Interviewer: This site on Ten1, a subunit of the CST complex from leotiomyceta, mixes nonpolar side chains with charged and polar groups. A binder has to cover the first kind while leaving the second with partners or water.

The target sequence is: MNEFSNNGPAPSRFVFLSELPSLPAATKVRFLGCVVGYDTLNGRLLLEHAYPKNKQPAPRASVDINLILETTPSSTLEKGRWLNIIGYIQNTHGHSRRLKARLACSTDPVVSVQAILLWDAGPLRLADYEATLQGQSQLRKQLELDCK

The starting minibinder is: SSAYEQTAEAVEKGDTKRIAKILLKLKKDPEAMRKFMEKVRKRKELLSAALNITAQHPELDEYIDYYV

Folding the sequences together gives this model.
């Protein structure tokens, strides 16, 4: 529980990209993903993080970056870049049919996120990132079970 | 020099261990952390560096994420 400010923005939930489908709309999230596509017409990035390693198809998210376009260097959006996103889960129901058609090579619905912050992950040690976040996620789940 | 200036220098040099040490020290003084983060959030490169530290130090996340 954060004690520092009642007036500040809500905290984000730090999750794997693969967890996004299980979260309610409007949840503030932080996650890591690799750019696999960028729809410049609609201002949407397609991000992927293939973790857990055996999950198929590789988890993907469609990220609306229109609110932050002016402050986002185009080089950070190149295919293959690893990006951190803070944003809000959007309701996937009611998504543009064009967006769904452009993603039609995937059988699973792609979770939509409204980005409010995006930054390059820099020198990323992906395995370390995954191990740390996995441990934190397991601790959160255990604490929820021990609430009794 | 101030924690802000030390952090700016560490970010310029890519010294992530020094950034982590500064943040872990500031964790012990919530008011100092608040004042520090109010300055840091105004510079995207500093904010991004601080946020990247929380991926390796999840105990810092509750202090830093509230400035986004």
């Amino acid at each position: 529980m954060n004690e520092f400010s009642n007036n500040g923005p809500a905290p984000s939930r730090f999750v794997f990209l693969s967890e996004l489908p299980s979260l309610p709309a409007a949840t503030k999230v932080r996650f890591l993903g690799c750019v696999v596509g960028y729809d410049t017409l609609n201002g949407r990035l397609l991000l992927e993080h293939a973790y857990p390693k055996n999950k198929q198809p590789a988890p993907r998210a469609s990220v609306d970056i229109n609110l932050i376009l002016e402050t986002t260097p185009s080089s950070t959006l190149e295919k293959g870049r690893w990006l951190n996103i803070i944003g809000y889960i959007q309701n996937t129901h009611g998504h543009s049919r064009r967006l769904k058609a452009r993603l039609a090579c995937s059988t699973d619905p792609v979770v939509s996120v409204q980005a409010i912050l995006l930054w390059d992950a820099g020198p990323l040690r992906l395995a370390d990132y995954e191990a740390t976040l996995q441990g934190q996620s397991q601790l959160r789940k255990q604490l929820e079970l021990d609430c009794k | 020099s101030s924690a802000y200036e030390q952090t700016a220098e560490a970010v310029e040099k890519g010294d992530t261990k020094r950034i982590a040490k500064i943040l872990l020290k500031l964790k012990k003084d919530p008011e100092a952390m608040r004042k520090f983060m109010e300055k840091v959030r105004k510079r995207k490169e500093l904010l991004s560096a601080a946020l990247n530290i929380t991926a390796q130090h999840p105990e810092l996340d509750e202090y830093i994420d509230y400035y986004v």

How do they meet?

Designer: The structures, and whether each mutation helps or hurts binding, are computed predictions that no measurement has confirmed. The binder's fourth helix lies across target W119, R30, F14 and Y129. Its fifth helix reaches target S12 and R30, and its tail rests on target I86 and L117. Each variant is compared with the reference, the best design so far.

Interviewer: What happens with Y66P, where the binder's tyrosine in the fifth helix only grazes target P9?

Designer: It ranks far better and becomes the reference. The proline has no lasting target contact, though binder Q56 gains a hydrogen bond to target T132. Proline restricts the backbone and may settle the end of the chain, but the local contacts don't explain so large a gain.

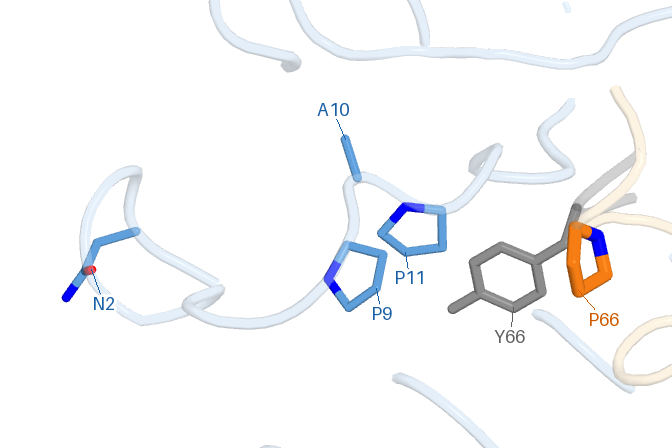
Y66P near target P9, A10 and P11, with the old side chain gray, the new one orange and target residues blue. Here and below, any dashes link polar atoms that lie close in one sampled model; the text counts only contacts that most of the models share.

Interviewer: And S48T? That serine, in the binder's fourth helix, rests on target W119.

Designer: The predicted effect is positive, so the mutation is kept. Threonine touches both target L117 and W119, and binder K44 now also lies against L117. The added methyl group probably fills a small space beside these nonpolar strand residues.

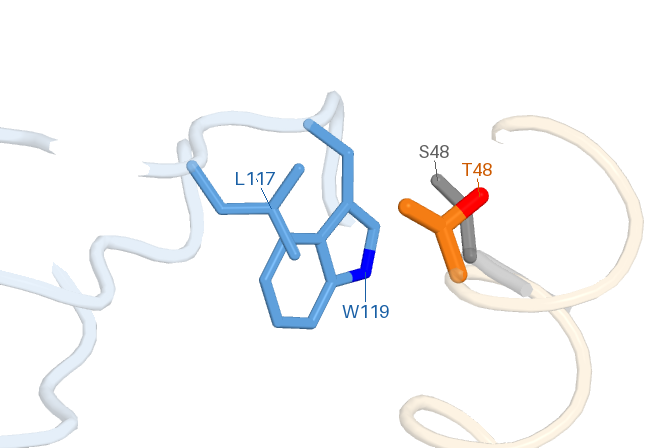
S48T beside target L117 and W119.

Interviewer: With binder T48 against those two residues, what does T48M do?

Designer: It scores far below the reference. Methionine keeps W119 but loses L117, and binder K44 loses its hydrogen bond to the backbone of target L118. Gains elsewhere, including a salt bridge from binder D61 to target R30, don't compensate. The longer side chain seems to fit poorly here.

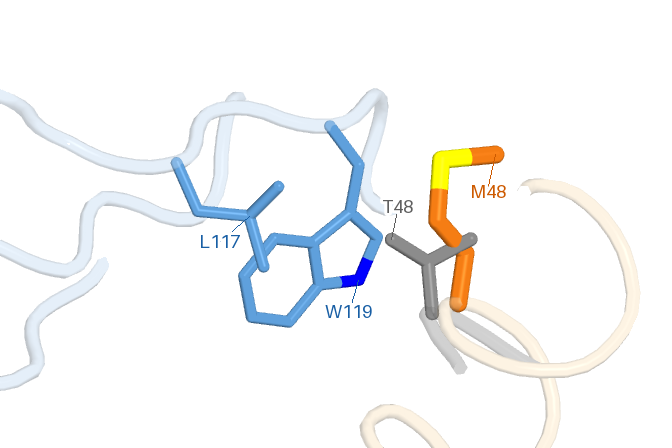
T48M with target L117 and W119.

Interviewer: What about T48V with Q56K? Binder T48 touches target L117 and W119, while Q56, on the same helix, contacts target D128 and hydrogen-bonds to T132.

Designer: The pair ranks far worse and is dropped. Valine touches only W119, the lysine finds no steady partner, and binder A55 and P58 lose contact with target Y129 and T132. The hold on that target helix may loosen, but neither mutation can be blamed alone.

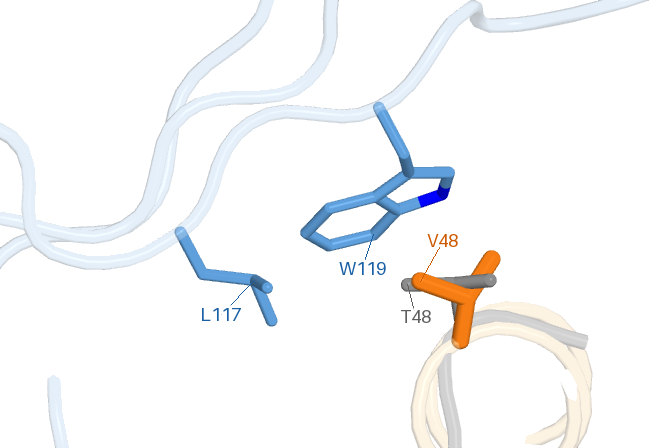
T48V next to target L117 and W119.

Interviewer: Suppose K44W accompanies T48M. Binder K44, also in the fourth helix, hydrogen-bonds to the backbone of target T71 and L118, and shares target L117 with T48.

Designer: That variant is predicted to bind far more weakly. The binder takes a different pose, with W44 on target D128, Y129 and T132, and M48 on target F14, T132, L133 and Q136. The bulky groups find surface to cover, apparently at the expense of a better arrangement.

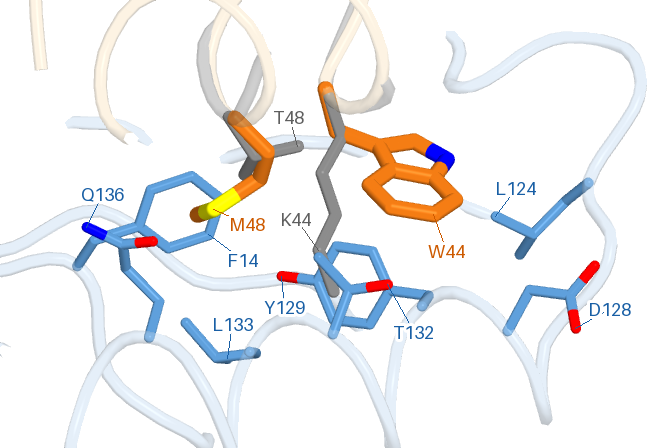
K44W and T48M near target F14, Y129, T132 and L133, with the old binder laid onto the new pose.

Interviewer: And K44I alone, replacing the lysine that makes those backbone bonds?

Designer: It is far inferior by the score, and the binder can't be placed reliably, so there are no new contacts to describe. Isoleucine's side chain cannot donate hydrogen bonds, which suggests that the lysine's amino group helps locate the helix. K44 stays.

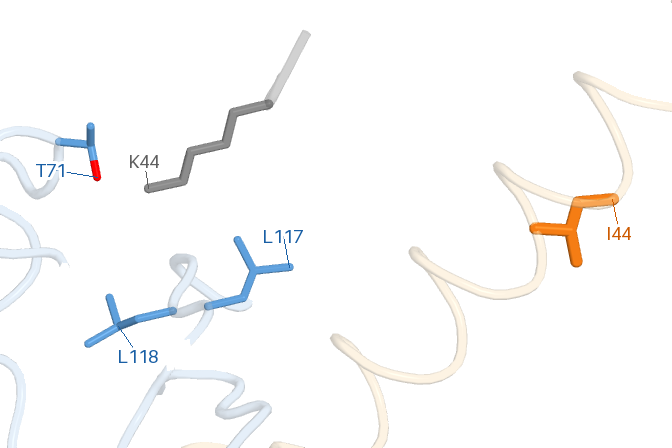
K44I laid onto the earlier design's pose, near target T71, L117 and L118.

Interviewer: Further along that helix, binder L51 sits on target I86 and W119, and its backbone hydrogen-bonds to target R30. How does L51R fare?

Designer: It ranks far worse. Arginine lies against target L117 and W119, giving up I86 and the R30 bond. Binder N52 gains bonds to the target backbone, but K44 and T48 both lose L117. A positive charge probably suits neither this nonpolar patch nor the nearby R30.

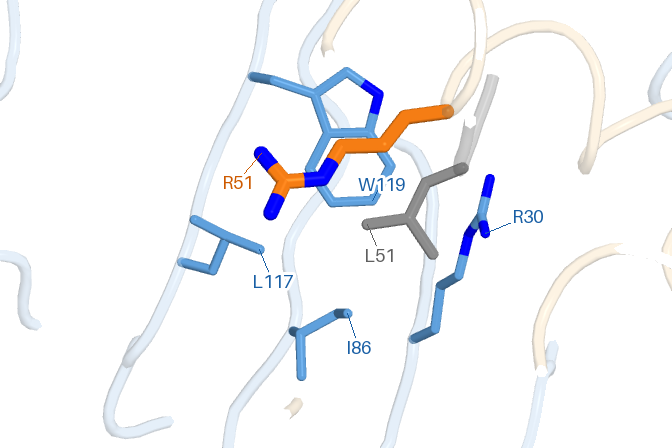
L51R among target R30, I86, L117 and W119.

Interviewer: In the fifth helix, binder D65 hydrogen-bonds to the side chain and backbone of target S12. What follows from D65I?

Designer: The predicted effect is negative. Isoleucine touches target S12 and K28, and its backbone bonds to K28, but the S12 hydrogen bonds are gone. Nonpolar contact seems a poor substitute for polar pairing with this loop, and the aspartate remains.

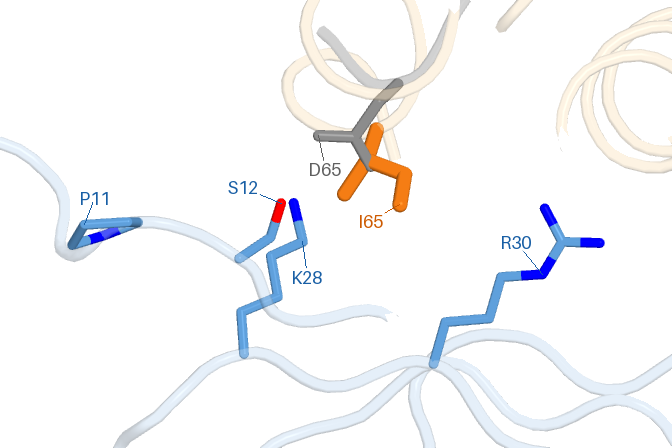
D65I beside target P11, S12, K28 and R30.

Interviewer: Binder D61, a turn earlier, only brushes target R30 in the reference. What about D61G?

Designer: It scores far below the reference. Glycine makes no lasting contact, binder N52 loses its bond to target N84, and binder Q56 loses target D128 and T132. Glycine's flexibility may destabilize the helix, since the faint direct contact hardly accounts for the drop.

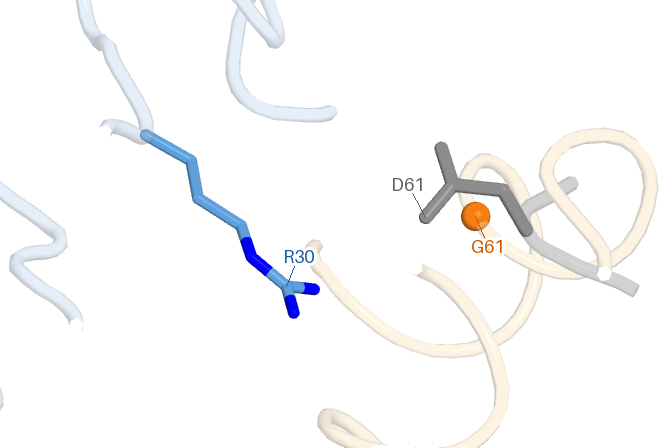
D61G near target R30.

Interviewer: Take A55F with D61N. Binder A55, in the fourth helix, touches target F14 and Y129, and D61 has that faint contact with R30.

Designer: This variant is predicted to bind more tightly, and both mutations enter the reference. Phenylalanine keeps F14 and Y129, adds target T132 and L133, and hydrogen-bonds through its backbone to Q136. N61 merely skims target P11, S12 and R30. Binder D65 gains a salt bridge to target K28, while Q56 loses its bond to T132. Filling a hydrophobic hollow with the ring is a plausible reason, although neither mutation is seen alone.

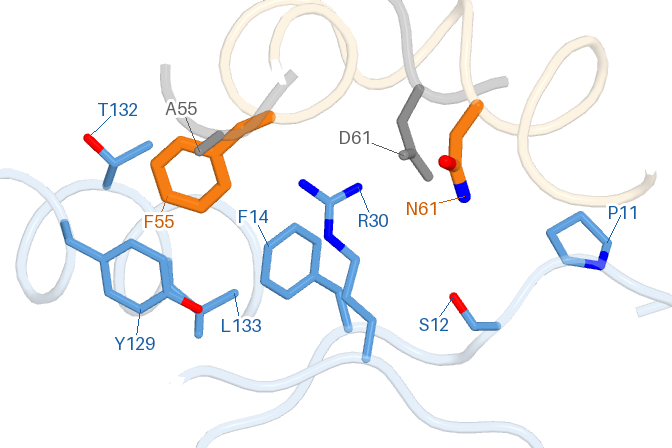
A55F and D61N with target S12, F14, R30, Y129, T132 and L133.

Interviewer: F55Y adds a hydroxyl to the ring lying among target F14, Y129, T132 and L133. What is the result?

Designer: It is inferior by the score. Tyrosine hydrogen-bonds to T132 and the backbone of target D128 and Y129, but loses L133. The new bonds may not repay the cost of taking the hydroxyl out of water and shifting the ring.

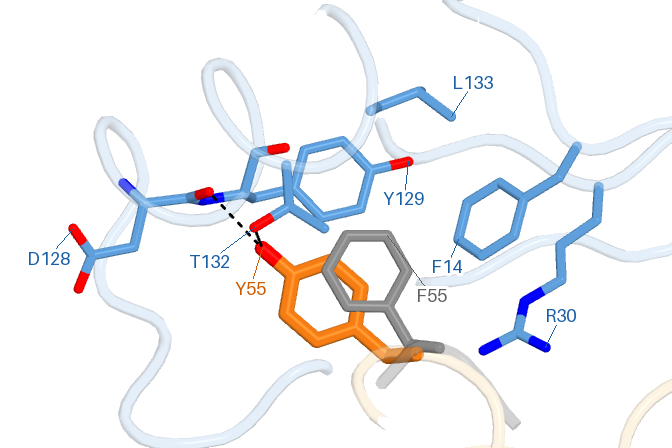
F55Y among target F14, D128, Y129, T132 and L133.

Interviewer: How do T48V and Q56K behave on this reference? Binder T48 still touches target L117 and W119, but Q56 now hardly reaches target T132.

Designer: They rank about level with it, and the reference is unchanged. Valine again touches only W119, while the lysine now forms a salt bridge with target D128. The pair may cost less here because the glutamine has little to lose and the lysine has a partner. The same mutations can act differently in a different background.

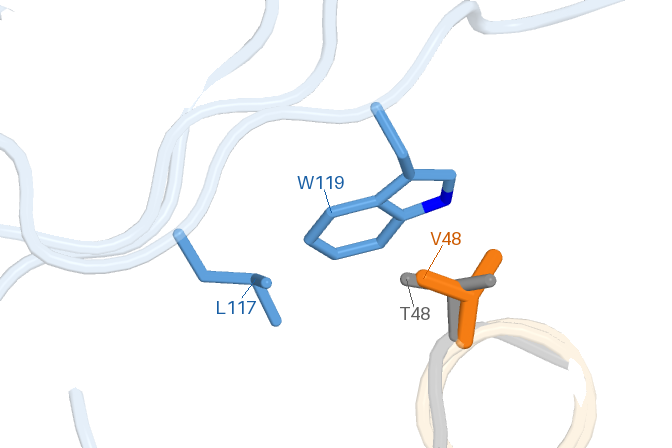
T48V alongside target L117 and W119.

Interviewer: What about F55E with P66Y? Binder F55 fills the hollow by target F14 and Y129, and P66 lightly touches target P9 and K28.

Designer: The predicted effect is strongly negative. Glutamate keeps F14 and Y129 and forms a salt bridge with target R30, but loses T132, L133 and Q136. The tyrosine rests on P9, and binder D65 loses its salt bridge to K28. Both the charge in the hollow and the loss of proline could contribute.

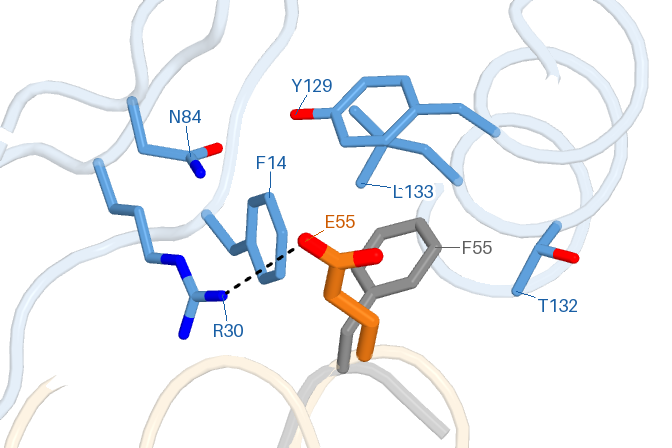
F55E with target F14, R30, Y129, T132 and L133.

Interviewer: And L51V with D65L? Binder L51 covers target I86 and W119, while D65 engages target P11, S12 and K28.

Designer: That variant ranks far worse and has no trustworthy pose. Valine shortens one nonpolar contact and leucine removes a charged partner, so two anchors may weaken together. Their shares can't be separated.

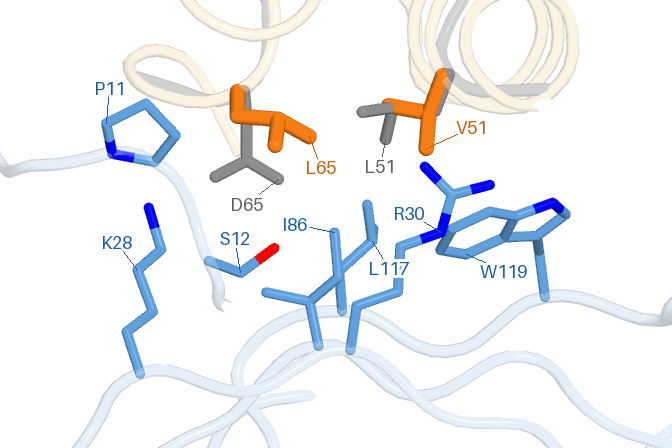
L51V and D65L laid onto the earlier design's pose, near target S12, K28, I86 and W119.

Interviewer: Binder N52, in the fourth helix, hydrogen-bonds to target W119. What does N52E change?

Designer: It scores about the same and isn't carried forward. Glutamate keeps the bond and also leans on the ring, while binder N61 gains a bond to the backbone of target S12. Either side chain can presumably accept a hydrogen bond from the tryptophan.

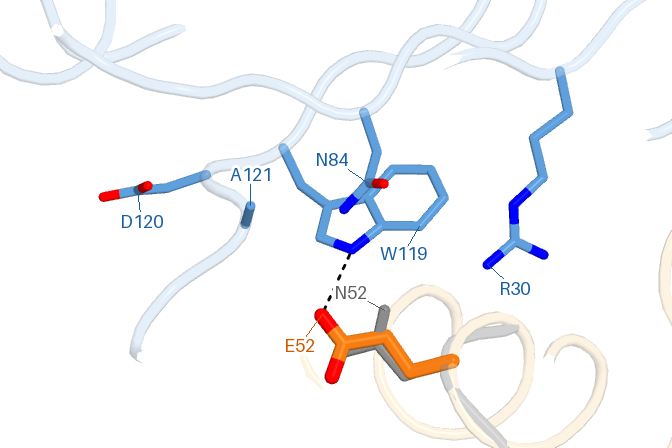
N52E near target N84, W119, D120 and A121.

Interviewer: And N61S, where the binder's asparagine only skims target P11, S12 and R30?

Designer: It is predicted to bind more weakly. Serine has no steady contact, and binder D65 loses its hold on S12, including both hydrogen bonds. As with glycine, a smaller residue here may disturb contacts made by other positions.

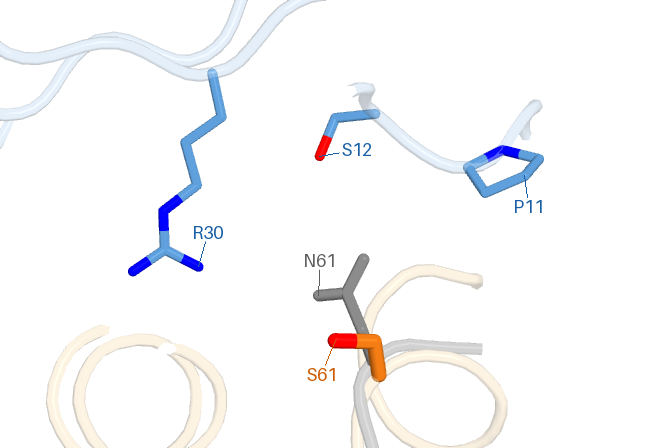
N61S beside target P11, S12 and R30.

Interviewer: Which design ranks best overall?

Designer: The one carrying Y66P, S48T, A55F and D61N. It scores far above the start, and its interface is predicted with confidence.

Its sequence is: SSAYEQTAEAVEKGDTKRIAKILLKLKKDPEAMRKFMEKVRKRKELLTAALNITFQHPELNEYIDPYV

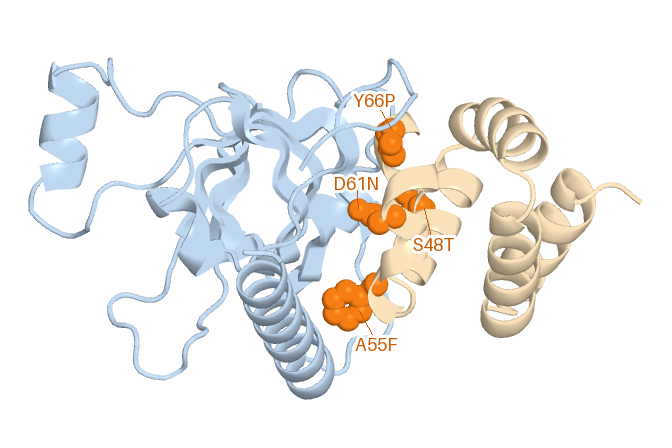
The final complex, with the target pale blue, the binder pale orange and side chains that differ from the start as orange spheres.

Interviewer: So what does this target want from a binder?

Designer: The predictions favor closely fitted side chains along the binder's fourth helix: threonine at 48 against target L117 and W119, leucine at 51 over I86 and W119, and phenylalanine at 55 among F14, Y129, T132 and L133. In the tail, binder V68 covers target I86, I116 and L117.

Around these, they favor polar anchors: lysine at 44 for the target backbone, and aspartate at 65 for target S12 and K28. Binder T54 bonds to target R30, and either asparagine or glutamate at 52 serves W119. Proline at 66 and asparagine at 61 belong to the preferred design despite little direct contact.

They disfavor nonpolar replacements at binder positions 44 and 65, methionine at 48, arginine at 51, a hydroxyl or probably a charge at 55, and glycine or serine at 61.